# Fitting a nanobody to a Mor activator domain

The nanobody in this study covers a mostly helical surface on a Mor transcription activator domain-containing protein from Bacillota. Hydrophobic and charged side chains lie side by side there, with a pair of aromatic residues nearby.

Target sequence: MKYSKADKVLPIEIVEIIQQYIDGEYLYIPRKVGKEKSWGEKSGTRNMLDVRNKDIYSKYLKGATIMELSSEFYLSDKSIRRIICEQKKKCSNST

Starting nanobody: QVQLVESGGGLVQAGGSLRLSCAASGYTSSIIVMGWFRQAPGKEREGVAAMPLSGDSTLYADSVKGRFTISRDKGKNTVYLQMDSLKPEDTATYYCAALLRRRGGFEHLQWGQGTQVTVSS

Computed backbone of the complex, before any changes:
Amino acid sequence: MKYSKADKVLPIEIVEIIQQYIDGEYLYIPRKVGKEKSWGEKSGTRNMLDVRNKDIYSKYLKGATIMELSSEFYLSDKSIRRIICEQKKKCSNST
Amino acid sequence: QVQLVESGGGLVQAGGSLRLSCAASGYTSSIIVMGWFRQAPGKEREGVAAMPLSGDSTLYADSVKGRFTISRDKGKNTVYLQMDSLKPEDTATYYCAALLRRRGGFEHLQWGQGTQVTVSS
């Protein structure tokens, strides 16, 4: 196939776009954790969801039940549990 | 249905201040987060500030932290962006956005039409 190391990770179309700016050199691509704090995301939905999820987690830490959070945010119990777990992992991974 | 109307944009000298307002109407009980985004010509839209309507977890872009303040009226679905120490690079169309409670398996983000802010040197 036609992938080098970048080709094995990215679609060829993206590699060709990158090559318009840098070619035959090393390029550092920051981890998504930096992108999670970035307000430059195209849709904007991810940033707003991050604020929602932090609010859910904050309320959970203050004693809100899964059922109360599910009712308040119109999310399933499963979704609330997944969000809490992801927020815990963010805090753990950031240390 | 939720509708968002921005106001307060305009032309201001560098170092000046503006206060943007965003009034939400319609099915406003569905709103859980409100925020401000901006887009300069030739650039991607970027987040500026956001806050939940039921909590205190505000978020600011690094480029505006300490100069811009998001706030809201208690008991109303109106949010404000106080913009102080404005710079020419703050020139953009500013959009209000509202994140609604999930419905039909989708998260829904509602946008306003935008208000122009121009900062002259």
């Amino acid at each position: 196939m036609k992938y080098s190391k970048a080709d094995k990770v990215l679609p060829i179309e993206i590699v060709e776009i990158i090559q318009q700016y840098i070619d035959g050199e090393y390029l550092y691509i920051p981890r998504k954790v930096g992108k999670e704090k970035s307000w430059g995301e195209k849709s904007g939905t991810r940033n707003m969801l991050d604020v929602r999820n932090k609010d859910i987690y904050s309320k959970y830490l203050k004693g809100a039940t899964i059922m109360e959070l599910s009712s308040e945010f119109y999310l399933s119990d499963k979704s609330i549990r997944r969000i809490i777990c992801e927020q815990k992992k963010k805090c753990s991974n950031s240390t | 249905q939720v509708q968002l109307v921005e106001s307060g944009g305009g032309l201001v000298q560098a170092g000046g201040s503006l206060r943007l307002s965003c009034a939400a109407s319609g099915y406003t009980s569905s709103i859980i987060v409100m925020g401000w985004f901006r887009q300069a010509p030739g650039k991607e839209r970027e987040g500026v500030a956001a806050m939940p309507l039921s909590g205190d977890s505000t978020l600011y872009a690094d480029s505006v932290k300490g100069r811009f303040t998001i706030s809201r009226d208690k008991g109303k679905n109106t949010v404000y962006l106080q913009m102080d120490s404005l710079k020419p690079e703050d020139t953009a169309t500013y959009y209000c956005a509202a994140l609604l409670r999930r419905r039909g398996g989708f998260e829904h983000l509602q946008w306003g039409q935008g208000t122009q802010v121009t900062v002259s040197s």

The structures are computer models, so every effect on binding is a prediction rather than a measurement. Numbering is sequential along each chain and follows no antibody scheme.

At the start, the binder's CDR1 loop lies against target M48, V51 and R52, CDR2 reaches D55 and K59, and CDR3 extends to F73 and Y74. Mutations are always in the binder, and each mutant is compared with the working design, the best so far.

## 1. I32M/S54G/R101K/E107Y

Binder I32 rests on target R52, and S54 hydrogen-bonds to D55 and K59. R101 bonds to the target's E72 backbone and touches F73 and Y74, while E107 meets L49 and forms a salt bridge with R52. What happens when all four change?

Result: Predicted affinity rises, and this becomes the working design. M32 contacts target F73, and Y107 lies against L49 and R52 while hydrogen-bonding to the F73 backbone. G54 gives up both hydrogen bonds, and K101 keeps E72 and Y74. The new contacts at F73 may outweigh the losses, though no mutation is tested alone.

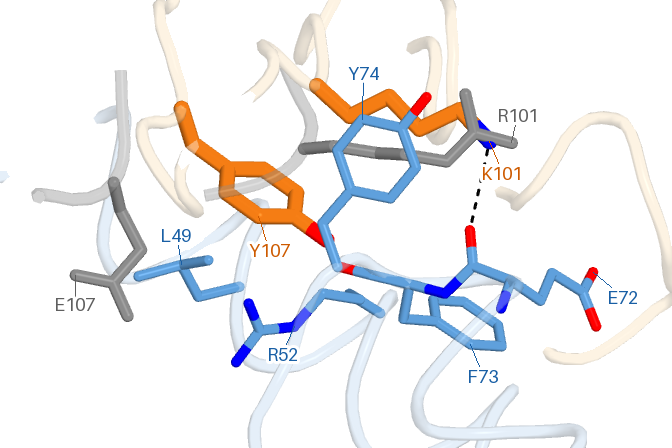
E107Y and R101K near target L49, R52 and E72 to Y74, with old side chains gray, new ones orange and target residues blue. Dashes in these pictures mark polar contacts in a single prediction; the description keeps to bonds found in a majority of the models.

## 2. A97V

A97, at the base of CDR3, only grazes target M48. Does a larger hydrophobic side chain matter?

Result: The prediction is essentially level, so A97 stays. Valine does reach M48, but that contact apparently adds little.

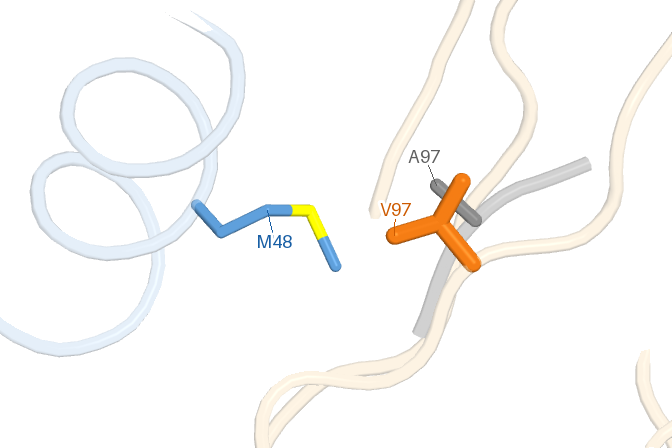
A97V beside target M48.

## 3. M32S/M34F/A97M/G105M

Binder M32 sits on target F73, M34 and A97 skim M48, and G105 skims Y74. How does shrinking the first and enlarging the others fare?

Result: The mutant comes out behind in the prediction. M97 gains packing against target M48, but S32 leaves F73, and binder T58 loses its backbone hydrogen bond to K54. Either loss could contribute.

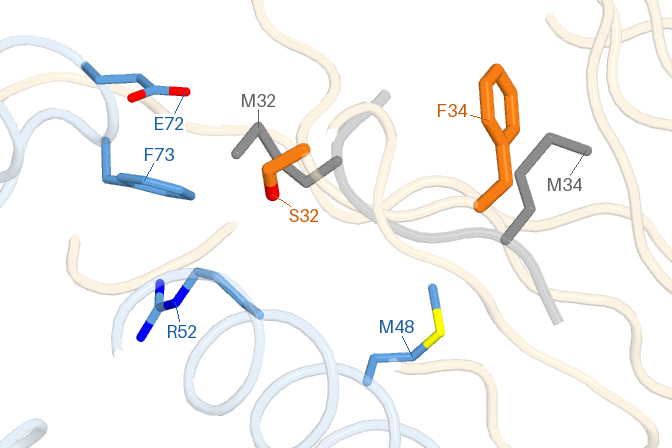
M32S and M34F with target M48, R52, E72 and F73.

## 4. P52K/G55K/A97V/G105F

Binder P52 lies against target V51 and D55, while G55, A97 and G105 only brush D55, M48 and Y74, respectively. What do two lysines and extra hydrophobic bulk bring?

Result: Predicted affinity falls sharply. The model finds no reliable placement, so new contacts cannot be read. Crowding around CDR2 is one possible cause.

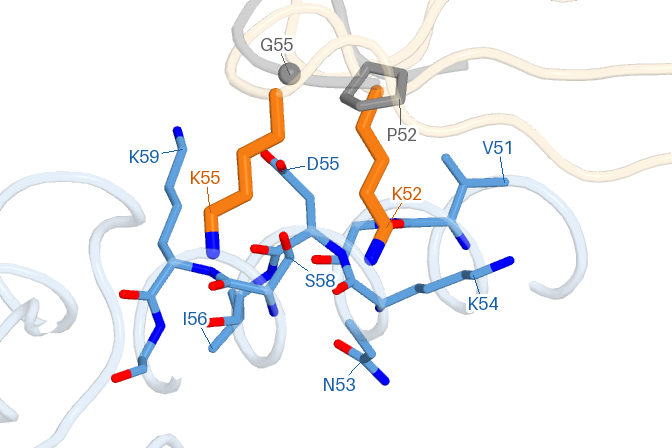
P52K and G55K laid onto the earlier pose, beside target V51, D55 and K59.

## 5. R102Y

R102 in CDR3 makes only glancing contact with target Y74. What if an aromatic ring replaces its charge?

Result: The mutation is predicted to strengthen binding and is carried forward. Y102 also scarcely reaches Y74, so the contacts do not explain the gain.

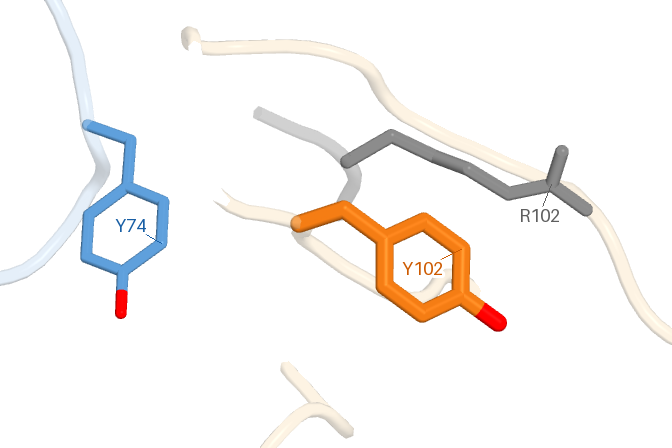
R102Y near target Y74.

## 6. M34D/P52Q/S57V/R103E

Binder P52 touches target V51 and D55, and S57 touches K54. M34 and R103 are at the fringes of target M48 and Y74. How is a set with two new acids received?

Result: It is far inferior by the score. V57 adds target D55, E103 meets Y74, and binder D56 pairs with K62. However, Q52 loses V51, T58 loses its bond to K54, and Y107 loses L49 and a hydrogen bond to R52. Position 34 usually faces a nanobody's core, where aspartate would probably be costly.

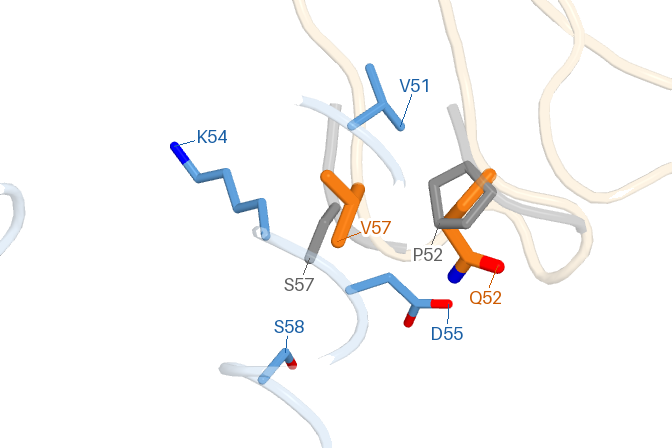
S57V and P52Q with target V51, K54, D55 and S58.

## 7. A50V/L59I/R103H/L109F

Binder A50 and L59 touch target W39, and L59 also covers D50, V51 and K54. L109 rests on target G44 and M48, and R103 grazes Y74. What follows from these mostly hydrophobic exchanges?

Result: The mutant comes out far behind in the prediction, with no dependable pose. Altered branching and bulk may spoil a close fit, but the cause is not isolated.

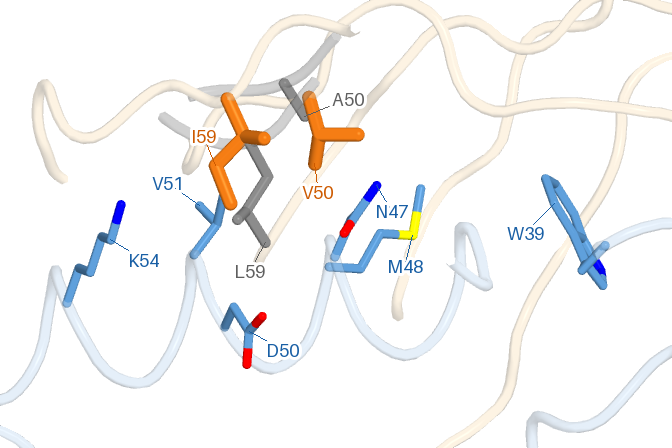
L59I and A50V with target W39, D50, V51 and K54.

## 8. P52L/L99M/K101R/R103K

Binder P52 contacts target V51 and D55, and L99 contacts M48. K101 bonds to the target's E72 backbone and touches Y74, which R103 hardly reaches. Does it matter to change shapes while keeping every charge?

Result: These mutations are predicted to weaken binding greatly. The placement is too uncertain for contacts to say why.

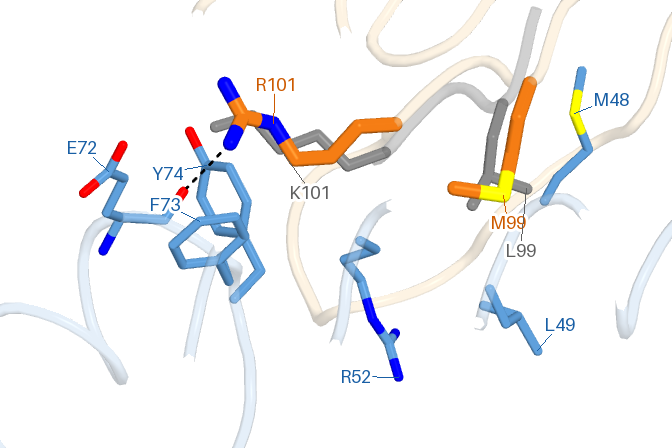
K101R and L99M with target M48, L49 and E72 to Y74.

## 9. G54N/K101R/H108L

Binder G54 skims target D55 and K59, K101 holds the E72 backbone and Y74, and H108 has no consistent partner. Which way does this trio move the prediction?

Result: It comes out ahead and becomes the working design. N54 makes a backbone hydrogen bond with target K59, R101 adds F73, and binder L99 gains L49, although Y107 loses its hydrogen bond to R52. The gain may come from either loop, or from both.

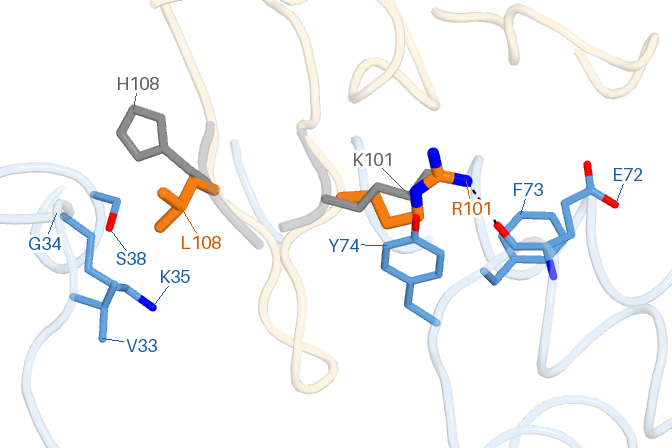
K101R and H108L, with the old binder laid onto the new pose and target residues including E72, F73 and Y74.

## 10. M32L/S57D/Y102W

Binder M32 lies on target F73, S57 lies on K54 and D55, and Y102 brushes Y74. How does an acid fare between opposite charges, alongside two milder swaps?

Result: Predicted affinity falls steeply. The pose shifts, and although L32 keeps target F73, binder L59 loses K54. D57 sits close to target D55, making repulsion a plausible contributor.

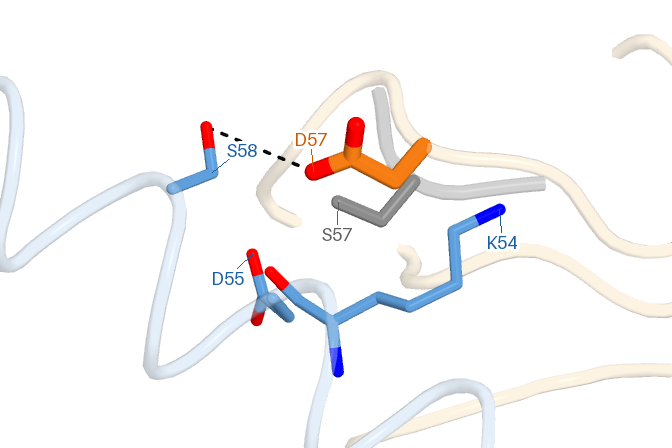
S57D beside target K54, D55 and S58, with the old binder laid onto the new pose.

## 11. M32Y

Binder M32 leans on the ring of target F73. What would a second ring do there?

Result: The mutant is much inferior by the score. Y32 touches target R52, D55 and F73 and hydrogen-bonds to D55. Yet binder V33 loses R52, N54 loses its bond to K59, and L99 loses L49. The bulky ring seems to gain its contacts at the expense of others.

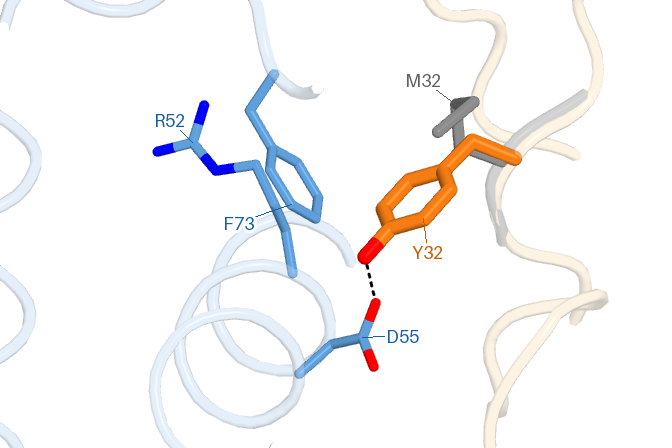
M32Y with target R52, D55 and F73, the old binder laid onto the new pose.

## 12. F106L

F106 in CDR3 has no lasting contact with the target. Does its ring matter anyway?

Result: Predicted affinity hardly moves, and F106 stays. Leucine finds no steady partner either, suggesting that this side chain contributes little.

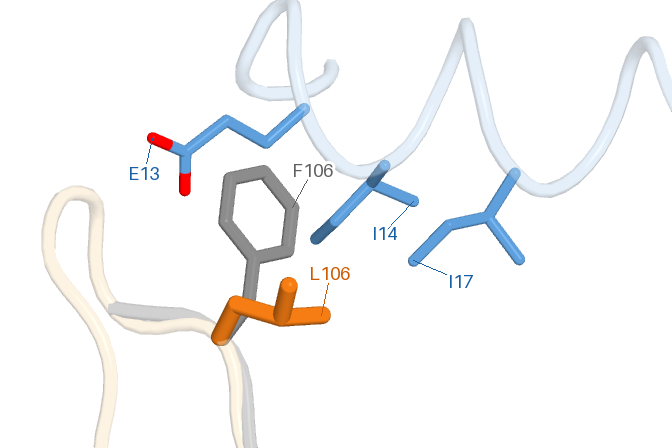
F106L with target E13, I14 and I17.

## 13. P52A

Binder P52 now rests on target D55. What happens without proline's rigid ring?

Result: The two are about even by the score, so proline is retained. A52 keeps target D55, and binder S57 gains hydrogen bonds to it. A small side chain appears to suffice.

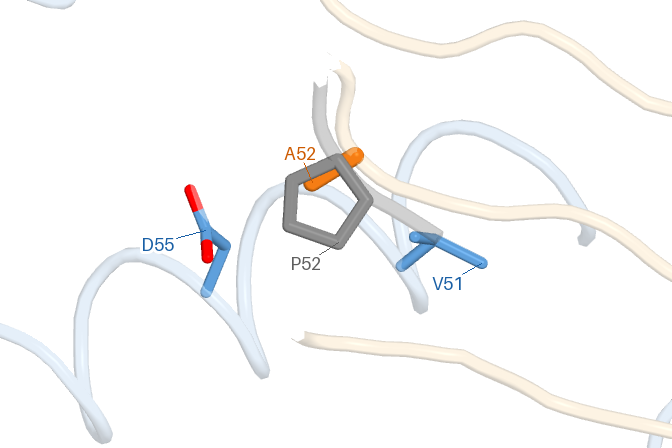
P52A beside target V51 and D55.

## 14. M32D/N54F/Y102R/L108Q

Binder M32 touches target F73, N54 has a backbone bond with K59, Y102 grazes Y74, and L108 lacks a steady partner. What comes of changing the polarity at each?

Result: The set is predicted to weaken binding severely. F54 preserves the backbone bond, but D32 nearly loses target F73, and R102 has no stable contact. Lost hydrophobic packing and the reversal of R102Y may both count.

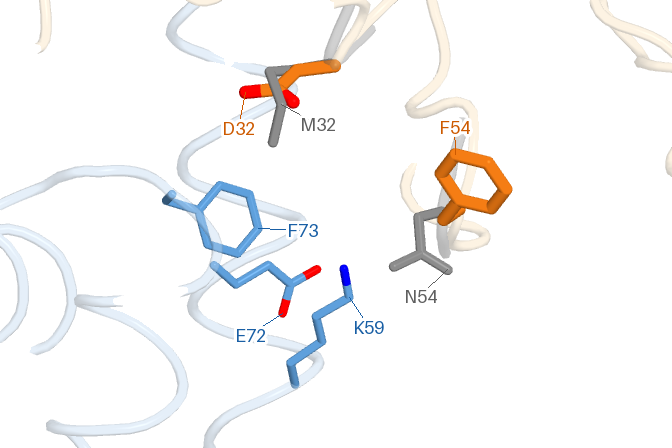
N54F and M32D with target K59, E72 and F73.

## 15. S57T

Binder S57 lies against target K54 and D55. Does one added methyl group register?

Result: Predicted binding is about unchanged, and serine stays. T57 keeps only target K54, and binder T58 loses its backbone bond there, so that bond alone seems not to be decisive.

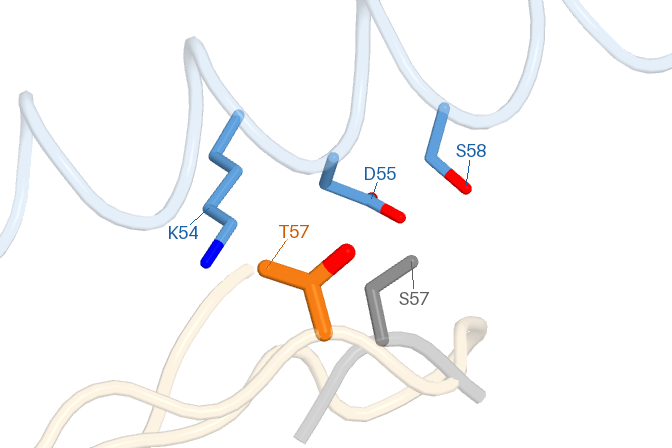
S57T near target K54, D55 and S58.

## 16. M34V

M34 in CDR1 scarcely meets target M48. What does a shorter, branched residue do?

Result: Predicted affinity falls, and methionine stays. V34 is equally peripheral, so the contacts offer no explanation. Methionine may support the loop from within, which would also fit the mutants carrying M34F and M34D.

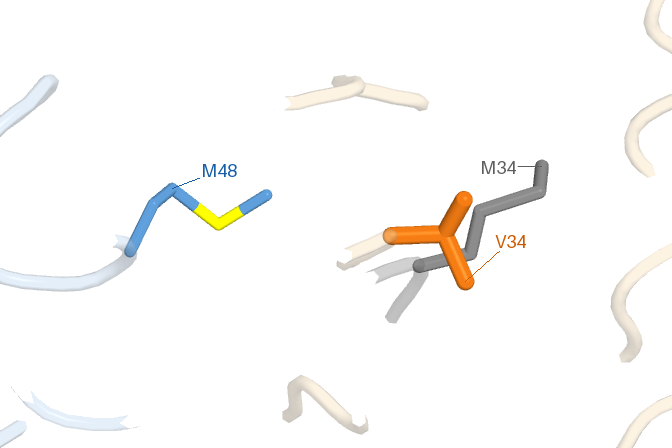
M34V near target M48.

## What this target wants

The best design is mutant 9, far ahead of the start in the prediction and with a confidently modelled interface. It carries I32M/S54N/R102Y/E107Y/H108L, with arginine restored at 101.

Final nanobody: QVQLVESGGGLVQAGGSLRLSCAASGYTSSIMVMGWFRQAPGKEREGVAAMPLNGDSTLYADSVKGRFTISRDKGKNTVYLQMDSLKPEDTATYYCAALLRYRGGFYLLQWGQGTQVTVSS

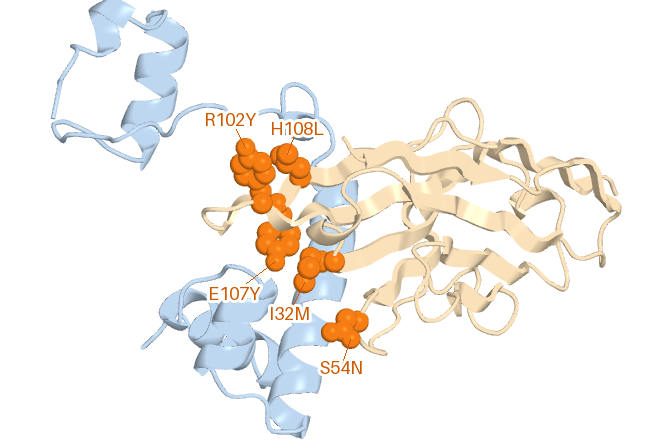
The final complex, with the target pale blue, the binder pale orange and side chains that differ from the start as orange spheres.

The predictions favor hydrophobic cover over the target's G44 to R52 stretch, supplied by binder V33, F37, L59, L99 and L109. Around target F73, they favor flexible M32 together with R101 and Y107, which combine packing with hydrogen bonds to the target backbone. CDR2 supplies the polar edge: N54 and T58 make backbone bonds with target K59 and K54, and D56 forms a salt bridge with K62.

They also favor a small residue at binder position 52, a small neutral one at 57, methionine at 34 and tyrosine at 102. They argue against tyrosine at 32 and valine at 34. Less certainly, since these came only in combinations, they disfavor larger residues at 52 and acids at 32, 34 or 57.